Antibody Fv substitutions against a Listeria Imm59 family immunity protein

Target, an Imm59 family immunity protein from Listeria (possibly one domain of it): MKRIDELQNIIYVEKLPVNVYNDHDLQPFEVVLQKEEERYQVFSTNERAGLQGIIVNFHSEEEAFEDMIMKARLMKKNYY

Starting Fv, with the heavy chain (HC) and light chain (LC) each numbered sequentially: VH: EVQLVESGGGLVQPGGSLRLSCAASGFSVSISSMSWVRQAPGKGLEWVASIRLSIGRIDYADSVKGRFTISADTSKNTAYLQMNSLRAEDTAVYYCARLGESLNRFGLWGQGTLVTVSS VL: DIQMTQSPSSLSASVGDRVTITCRASQDVIFFLAWYQQKPGKAPKLLIYSADNLQSGVPSRFSGSGSGTDFTLTISSLQPEDFATYYCQQGVNSRKTFGQGTKVEIK

A model of the two together, with the target as the first chain:
């Protein structure tokens, strides 16, 4: 709860290229976080909004947000 | 028991209006993504509209945009499809369906309600 | 919109046969591909989601595979109750689209 608020603030302040809980249609060069039953899935999109790399599954929402932020920072650095 | 029940279908003339209802039980429409999917006689499935109340998101198929309105009433746990300016090509069985958590498939369906648009 | 093309449009097979239905997307849908079974007069029933995940309560003779643009539904040993029409559906974005359907008839 408290940690998730901090992580959401990081996303906002740093203007990270993310799509959290299917907030919008997939766009190129974003990191997507979605929930599937008891798992949180994180993956990145390529220049065609298709899959870049692999999908990683987490049981913890906090761990999924941490992974998404790490990937989104790299994404922003490399492509923005 | 988790289920969806559609109602409100019937025979209507071109240019007319009709309102479909989808009563949900066993879960809350307020935290779900609800959709309408239709099937013309002898034809395949066509997504029509979706509503996601938690973020205020509504999406329509181009074929119905401007004529159909999806809505929901959380106090009645019911989704609606207001259909205006109906055309013959709108003739179909209309299914109410719920998208899964990741919004990529329709895991729960009603039994459908028939809308016939004919002069 | 993303076009979904199924093959074949219909087929006939005997009980016990292995049946394969394919679905091709006009652009990358990652693995957000679902398969449905629909019997006459009934609502569609979800069989497979996310390309290869079996929906709860669906017999293990059904399986899915594929990613990107090419997907396959397989029935390993066809049963009489599998007479139905099968649809694929992409769910990568808000505008869901379905394949045209494949009718499976039992000989």
């Amino acid at each position: 709860m408290k940690r998730i608020d901090e992580l959401q603030n990081i996303i906002y302040v740093e203007k990270l290229p993310v799509n959290v809980y299917n907030d919008h249609d997939l766009q190129p060069f974003e990191v997507v976080l979605q929930k599937e039953e008891e798992r949180y899935q994180v993956f990145s999109t390529n220049e065609r909004a298709g899959l870049q790399g692999i999908i990683v599954n987490f049981h913890s929402e906090e761990e999924a947000f941490e992974d998404m932020i790490m990937k989104a920072r790299l994404m922003k650095k490399n492509y923005y | 028991e988790v289920q969806l029940v559609e109602s409100g279908g019937g025979l209507v003339q071109p240019g007319g209006s009709l309102r479909l209802s989808c009563a949900a039980s066993g879960f809350s429409v307020s935290i779900s993504s609800m959709s309408w999917v239709r099937q013309a006689p002898g034809k395949g499935l066509e997504w029509v509209a979706s509503i996601r109340l938690s973020i205020g998101r509504i999406d329509y198929a181009d074929s119905v945009k401007g004529r159909f309105t999806i809505s929901a009433d959380t106090s009645k746990n019911t989704a609606y499809l207001q259909m205006n300016s109906l055309r013959a090509e709108d003739t179909a069985v209309y299914y109410c369906a719920r998208l899964g958590e990741s919004l990529n498939r329709f895991g729960l369906w009603g039994q459908g309600t028939l809308v016939t648009v004919s002069s | 919109d993303i076009q979904m093309t199924q093959s074949p449009s219909s087929l006939s097979a005997s009980v016990g046969d292995r049946v394969t239905i394919t679905c091709r997307a006009s652009q990358d849908v990652i693995f957000f591909l679902a398969w449905y079974q629909q019997k006459p007069g009934k609502a569609p029933k979800l069989l497979i989601y996310s390309a290869d995940n079996l929906q709860s309560g669906v017999p293990s003779r059904f399986s899915g595979s594929g990613s990107g643009t090419d997907f396959t539904l397989t029935i390993s040993s066809l049963q009489p109750e599998d007479f139905a029409t099968y649809y694929c559906q992409q769910g990568v974005n808000s505008r869901k689209t379905f394949g045209q359907g494949t009718k499976v008839e039992i000989k």

All structures were generated by a model, and the effects on binding were predicted from them rather than measured.

Variant 1. LC I30D put an acid in CDR-L1 where the isoleucine had packed against target F43, G50 and L51. Computed binding went down sharply, and the starting design remained the running best. The model could not place the variant reliably, leaving no new contacts to examine. Aspartate probably suited this greasy patch poorly, since it offers less nonpolar surface and is costly to pull out of water without a charged partner.

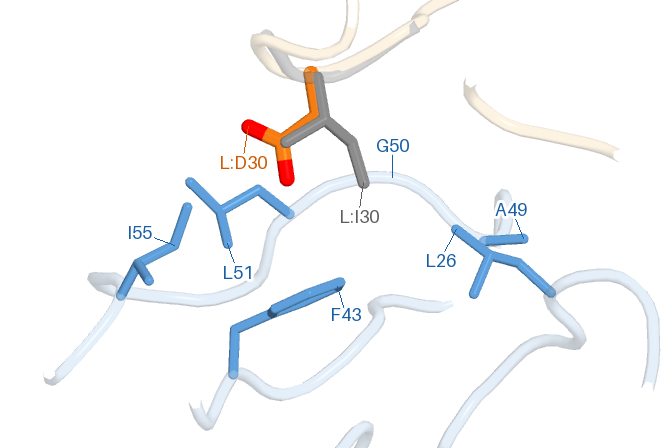
LC I30D laid onto the earlier pose near target F43, G50 and L51, with the old side chain in gray, the new one in orange and target residues in blue. Here and below, any dashes link polar atoms that lie close in one sampled model; only those that persist from model to model count as bonds in the text.

Variant 2. HC I55R replaced a CDR-H2 isoleucine that only grazed target D23. The modelled interaction got stronger, and this became the running best. The arginine formed a salt bridge with D23, and elsewhere HC E101 gained packing against target K35. A long, positively charged side chain likely helped by reaching a carboxylate that isoleucine could not pair with.

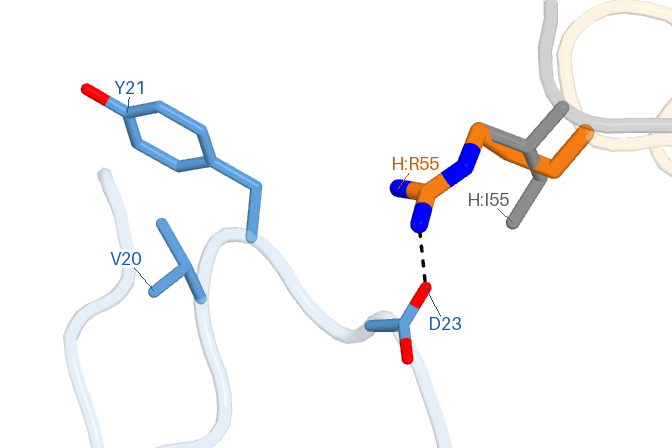
HC I55R with target V20, Y21 and D23.

Variant 3. HC R52V/R57K/E101T changed three charged residues. In CDR-H2, R52 had hydrogen-bonded to the backbone of target Y21 and N22, and R57 had formed a salt bridge with target D25. In CDR-H3, E101 had packed against target K35 and paired with its charge. The combination was predicted to destabilize the complex severely and was dropped. No dependable pose emerged. Valine has no side-chain donor, threonine has no charge, and lysine keeps the charge of arginine but not its geometry, so any of these could have contributed.

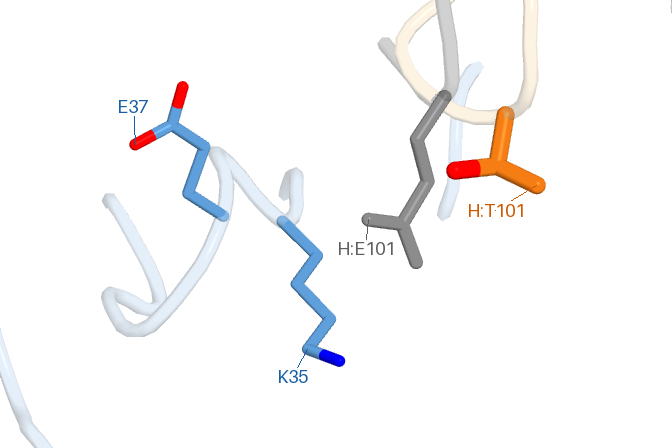
HC E101T laid onto the earlier pose, with target K35 and E37.

Variant 4. HC N104R lengthened a CDR-H3 residue that had lain at the edge of contact with target Q34 and E36. Computed binding went up, and the substitution joined R55 in the running best. The arginine hydrogen-bonded to Q34, while LC D28 lost its packing on target G50 and its hydrogen bond to the L51 backbone. Greater reach probably explained the gain, and a positive charge may also have suited this acidic surface.

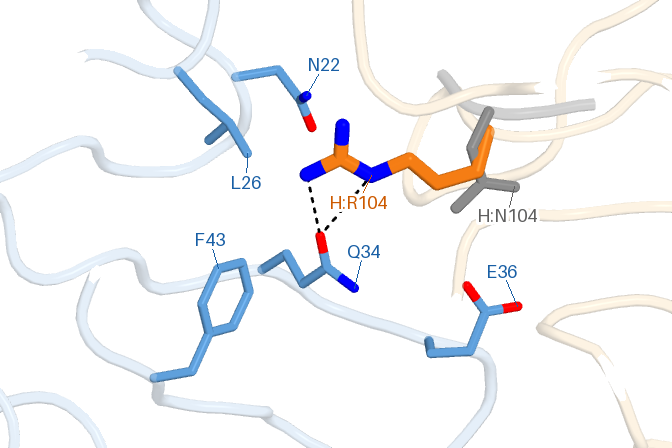
HC N104R with target N22, Q34 and E36.

Variant 5. HC G100S added a small polar side chain at a CDR-H3 position that had no consistent contact with the target. The modelled interaction became far weaker, and the running best kept its glycine. The variant's placement was uncertain, and no loss of a direct contact at this position could explain the result. With the surrounding residues as they then were, serine may have disturbed the shape of the loop.

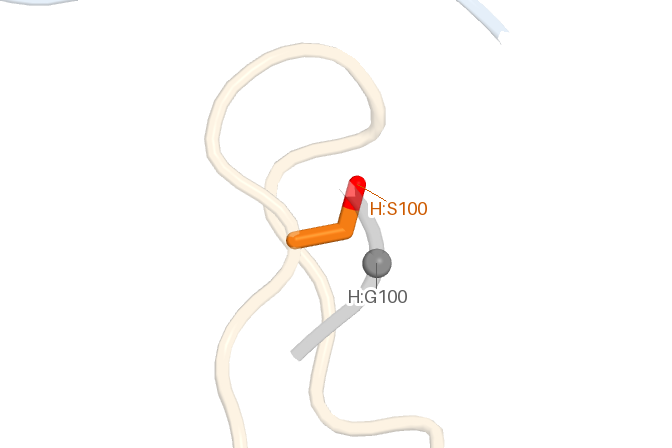
HC G100S, with no target residue close enough to be drawn.

Variant 6. LC F32Y added a hydroxyl to the CDR-L1 ring that packed against target Q34 and F43. It was predicted to destabilize the complex and was not kept. The tyrosine retained that packing and added a hydrogen bond to Q34, so the contacts did not account for the decline. Possibly the new bond failed to repay the cost of stripping water from the hydroxyl.

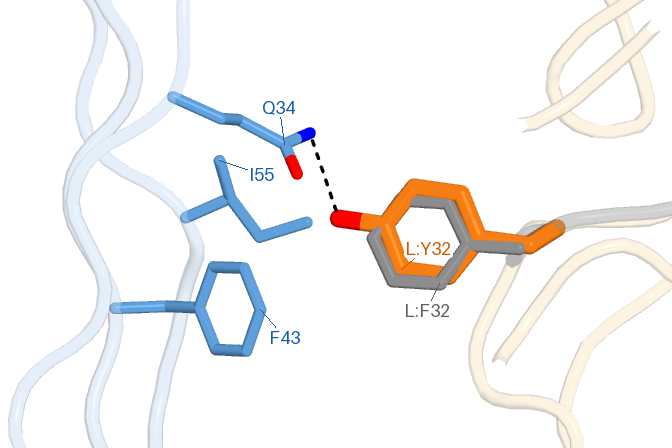
LC F32Y with target Q34, F43 and I55.

Variant 7. LC D28Q removed the charge from a CDR-L1 residue that by now only brushed target G50 and L51. Computed binding stayed about level, and the running best was unchanged. The glutamine found no lasting contact, which suggested that this position contributed little in the current design.

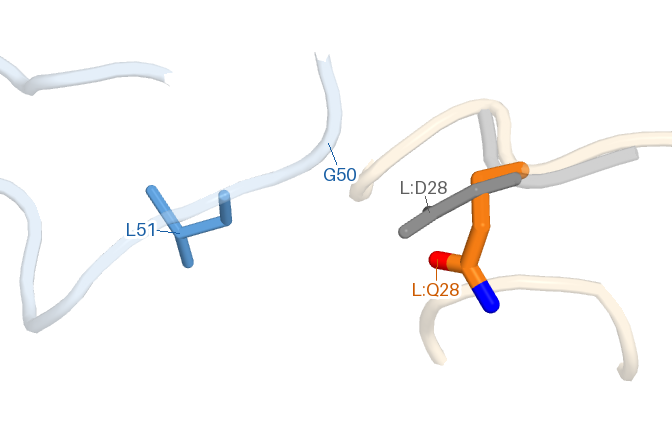
LC D28Q with target G50 and L51.

Variant 8. HC R55I/E101R/L103G altered the residues that formed salt bridges with target D23 and K35, along with the CDR-H3 leucine that packed on target N22. Computed binding fell steeply, and all three substitutions were discarded. The model gave no trustworthy pose. Reverting position 55 presumably gave up the gain from variant 2, arginine at 101 would have faced a like charge in K35, and glycine may have loosened the loop. Their separate shares could not be determined.

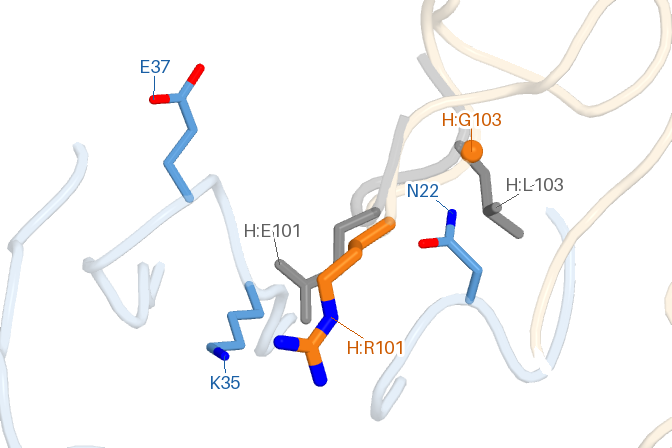
HC E101R/L103G laid onto the earlier pose, with target N22, K35 and E37.

Variant 9. HC R55E/L103E was combined with LC D28V. R55 had paired with target D23, L103 had rested on target N22, and D28 had lightly touched target G50 and L51. The modelled interaction got much weaker, so the running best stood. E55 made no stable contact, E103 only grazed N22 and V28 only grazed G50, although HC R57 gained a hydrogen bond to the N22 backbone. Losing a salt bridge while bringing acids toward an acidic loop was a plausible cause, though no substitution was isolated.

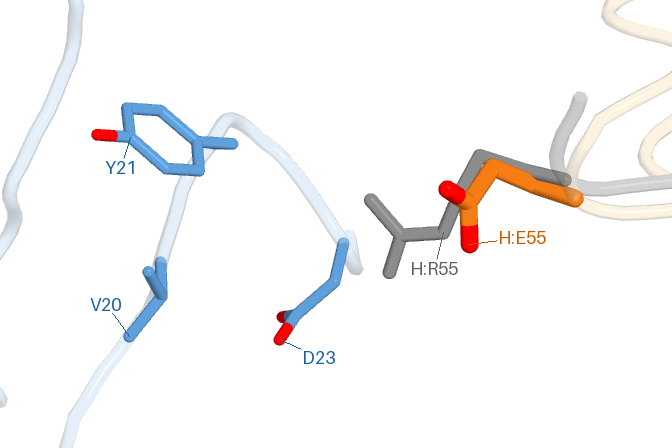
HC R55E with target V20, Y21 and D23.

Variant 10. HC G100S/R105Y was combined with LC F31K. G100 had made no regular target contact, R105 in CDR-H3 had formed salt bridges with target E36 and E37, and F31 in CDR-L1 had packed on target I55. Together they were predicted to stabilize the complex greatly, and all three entered the running best. S100 hydrogen-bonded to E36 and Y105 packed against it, while K31 had no persistent contact. LC F32 took up packing on I55 and left Q34. HC R57 gained a hydrogen bond to the target D23 backbone and HC R104 gained one to target N22, while HC L103 lost its packing on N22. Because G100S alone had fared badly in the same background, its effect appeared to depend on the accompanying substitutions. Serine and tyrosine may have fitted around E36 as a pair, but no single substitution could be credited.

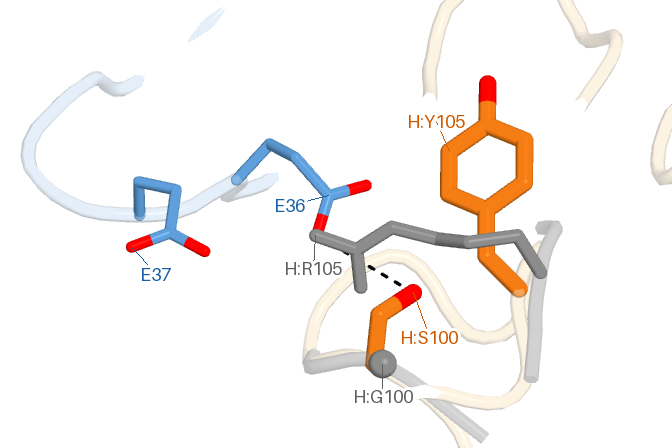
HC G100S/R105Y with target E36 and E37.

Variant 11. HC Y105S removed the ring that packed against target E36 while retaining a hydroxyl. Computed binding dropped heavily, and tyrosine stayed. No reliable pose was found. Serine was probably too small either to cover E36 as tyrosine did or to reach it as the earlier arginine had.

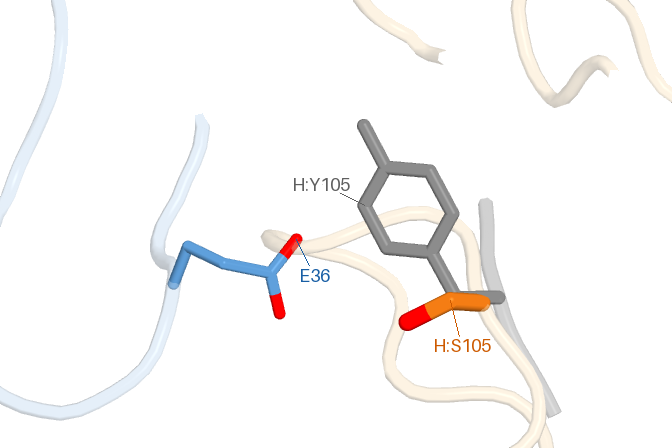
HC Y105S laid onto the earlier pose, with target E36.

Variant 12. HC S102R enlarged a CDR-H3 serine that hydrogen-bonded to target E36 and used its backbone to bond to target N22 and the K35 backbone. The substitution was predicted to be strongly destabilizing and was rejected. The model could not settle on a pose. Despite the acids nearby, arginine likely did not fit where the loop's main chain ran so close to the target.

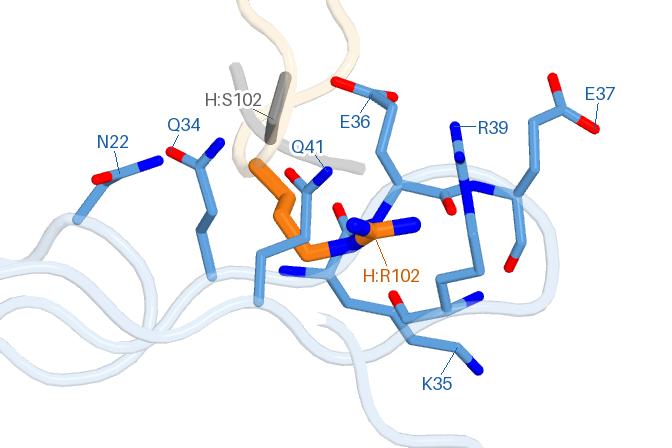
HC S102R laid onto the earlier pose, with target N22, Q34, K35 and E36.

Variant 13. HC R55Y/Y105M was combined with LC D28L. R55 had packed and formed a salt bridge with target D23, Y105 had lain against target E36, and D28 had made glancing contact with target G50. The modelled interaction weakened greatly, leaving the running best in place. The pose was too uncertain to yield contacts. Loss of the charge at 55 or the ring at 105 seemed likelier causes than the peripheral LC substitution, but this variant could not separate them.

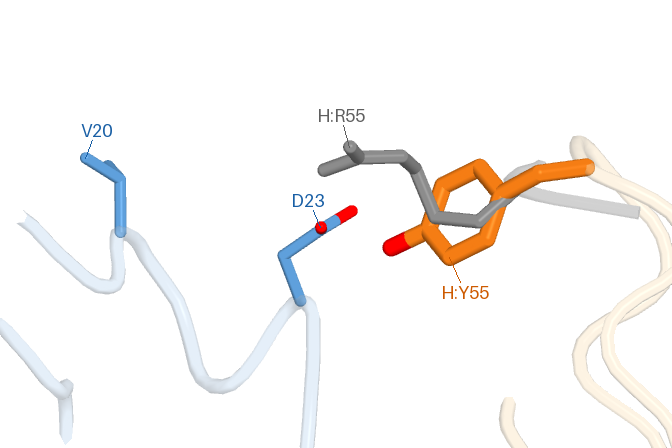
HC R55Y laid onto the earlier pose, with target V20 and D23.

Variant 14. HC L103I moved the branch point of a side chain that now only skimmed target Y21 and N22. Computed binding was essentially unchanged, and leucine was retained. The isoleucine packed on N22, and HC R55 gained a hydrogen bond to the target V20 backbone. These added contacts brought no clear benefit, and the position seemed to accept either aliphatic shape.

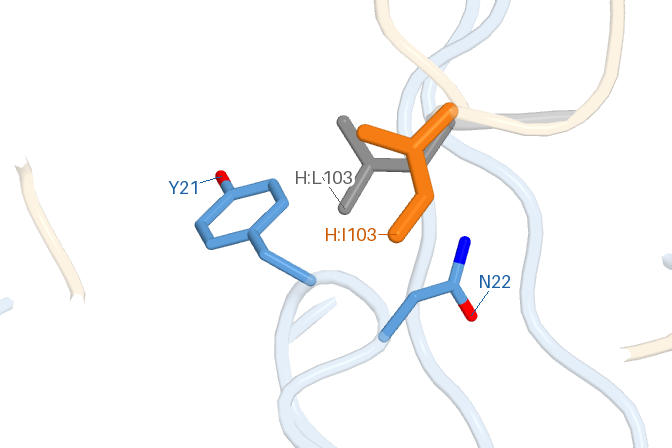
HC L103I with target Y21 and N22.

Variant 15. HC R52Q/S102V/L103P changed the arginine bonded to the backbone of target Y21 and N22, the serine bonded to target N22, K35 and E36, and the leucine lying loosely beside Y21 and N22. A large destabilization of the complex was predicted, and none was carried forward. Q52 held no steady contact, V102 packed on Q34 and E36 without the serine's hydrogen bonds, and P103 packed on N22. HC R55 left D23 and bonded to the Y21 backbone, HC Y105 lost its packing on E36, and LC D28 and I30 gained packing on target G50 and F43, respectively. The interface appeared to have shifted, with the new packing a poor exchange for the lost polar contacts.

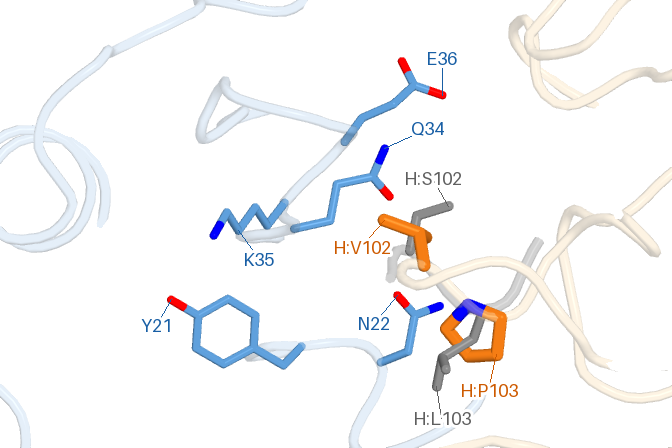
HC S102V/L103P with target Y21, N22, Q34, K35 and E36.

Variant 16. LC Y49E replaced a framework tyrosine that packed against target E36 and E37. The modelled interaction was about as strong as before, and the running best kept the tyrosine. The glutamate formed a salt bridge with target R39 but sat close to the like charges of E36 and E37. HC E101 and S102 gained backbone hydrogen bonds to E36, and S102 also packed on it. These gains may have roughly offset the repulsion and the loss of the ring.

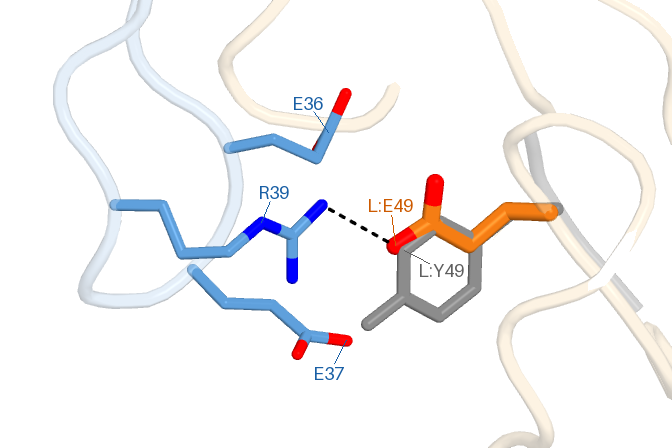
LC Y49E with target E36, E37 and R39.

Variant 17. HC R104S shortened the residue that hydrogen-bonded to target N22 and Q34. Computed binding went down, so arginine stayed. The serine only brushed target E36. Elsewhere, HC L103 packed on N22, HC Y105 bonded to E37 and LC D28 packed on G50, while LC F32 lost its packing on I55 and LC Y49 its packing on E37. Like the original asparagine, serine was probably too short to span the gap that arginine crossed.

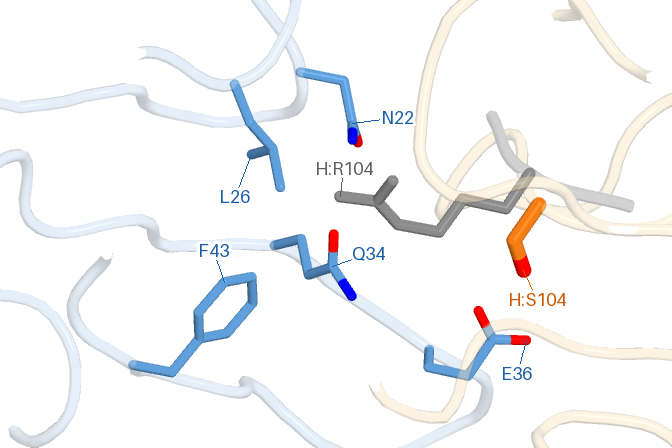
HC R104S with target N22, Q34 and E36.

Variant 18. HC R55I/R104S was combined with LC N53S. The arginines had engaged target D23 and target N22 and Q34, respectively, while N53 in CDR-L2 had been marginally in contact with target R39. The modelled interaction was far weaker, and the variant was set aside. None of the new residues kept a consistent contact. HC S102 gained packing and a backbone hydrogen bond with E36, HC L103 packed on N22, and LC F32 lost its packing on I55. The decline exceeded that of R104S alone, probably through loss of the D23 salt bridge, though N53S was never tested separately.

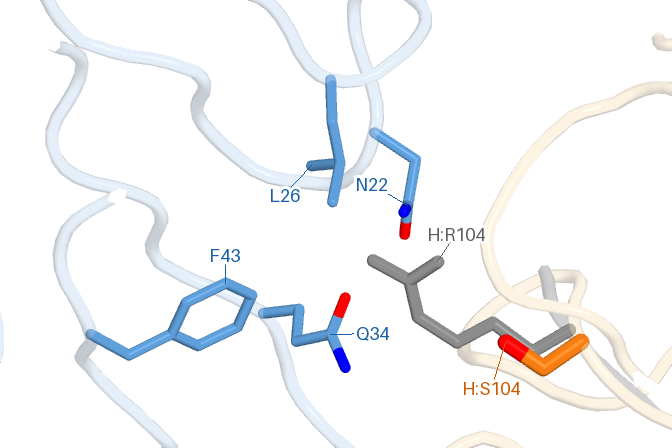
HC R104S with target N22, L26, Q34 and F43.

The best design overall was variant 10, carrying HC I55R/G100S/N104R/R105Y and LC F31K. Its computed binding was far above that of the starting design, and its interface was modelled with confidence.

Final sequence: VH: EVQLVESGGGLVQPGGSLRLSCAASGFSVSISSMSWVRQAPGKGLEWVASIRLSRGRIDYADSVKGRFTISADTSKNTAYLQMNSLRAEDTAVYYCARLSESLRYFGLWGQGTLVTVSS VL: DIQMTQSPSSLSASVGDRVTITCRASQDVIKFLAWYQQKPGKAPKLLIYSADNLQSGVPSRFSGSGSGTDFTLTISSLQPEDFATYYCQQGVNSRKTFGQGTKVEIK

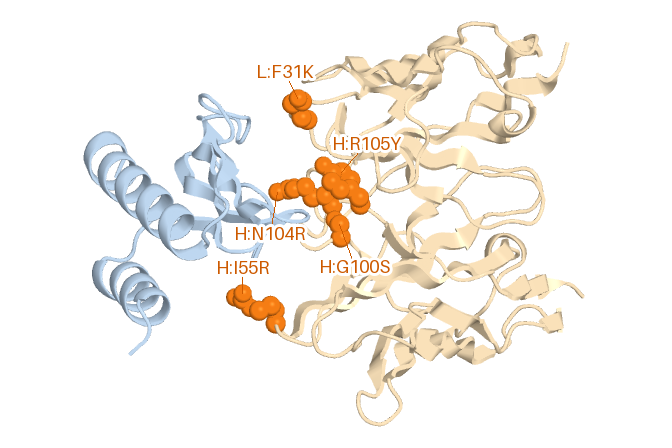
The whole final complex, with the target in pale blue, the binder in pale orange and the side chains that differ from the start as orange spheres.

Against the target's Y21 to D25 loop, the predictions favored long, positively charged donors. HC R55 paired with D23, HC R57 with D25, and HC R52 bonded to the Y21 and N22 backbone, with LC S94 also bonding to D25. R55 had the most direct support, as R52 and R57 were only changed in combinations. Along target Q34 to E37, the favored CDR-H3 had an acid at HC 101 facing K35, a small serine at 102, an arginine at 104 reaching N22 and Q34, and a tyrosine at 105 covering E36. Serine at HC 100 was favored only in the company of HC Y105 and LC K31. On the patch formed by target F43, G50, L51 and I55, the nonpolar LC I30 and F32 were preferred.

The predictions argued against an acid at LC 30, a hydroxyl on the LC 32 ring, bulk at HC 102, short side chains at HC 104 or 105, and giving up the positive charge at HC 55. LC D28Q, LC Y49E and HC L103I were each tolerated without a computed gain, and an added contact was not by itself a sign of stronger predicted binding.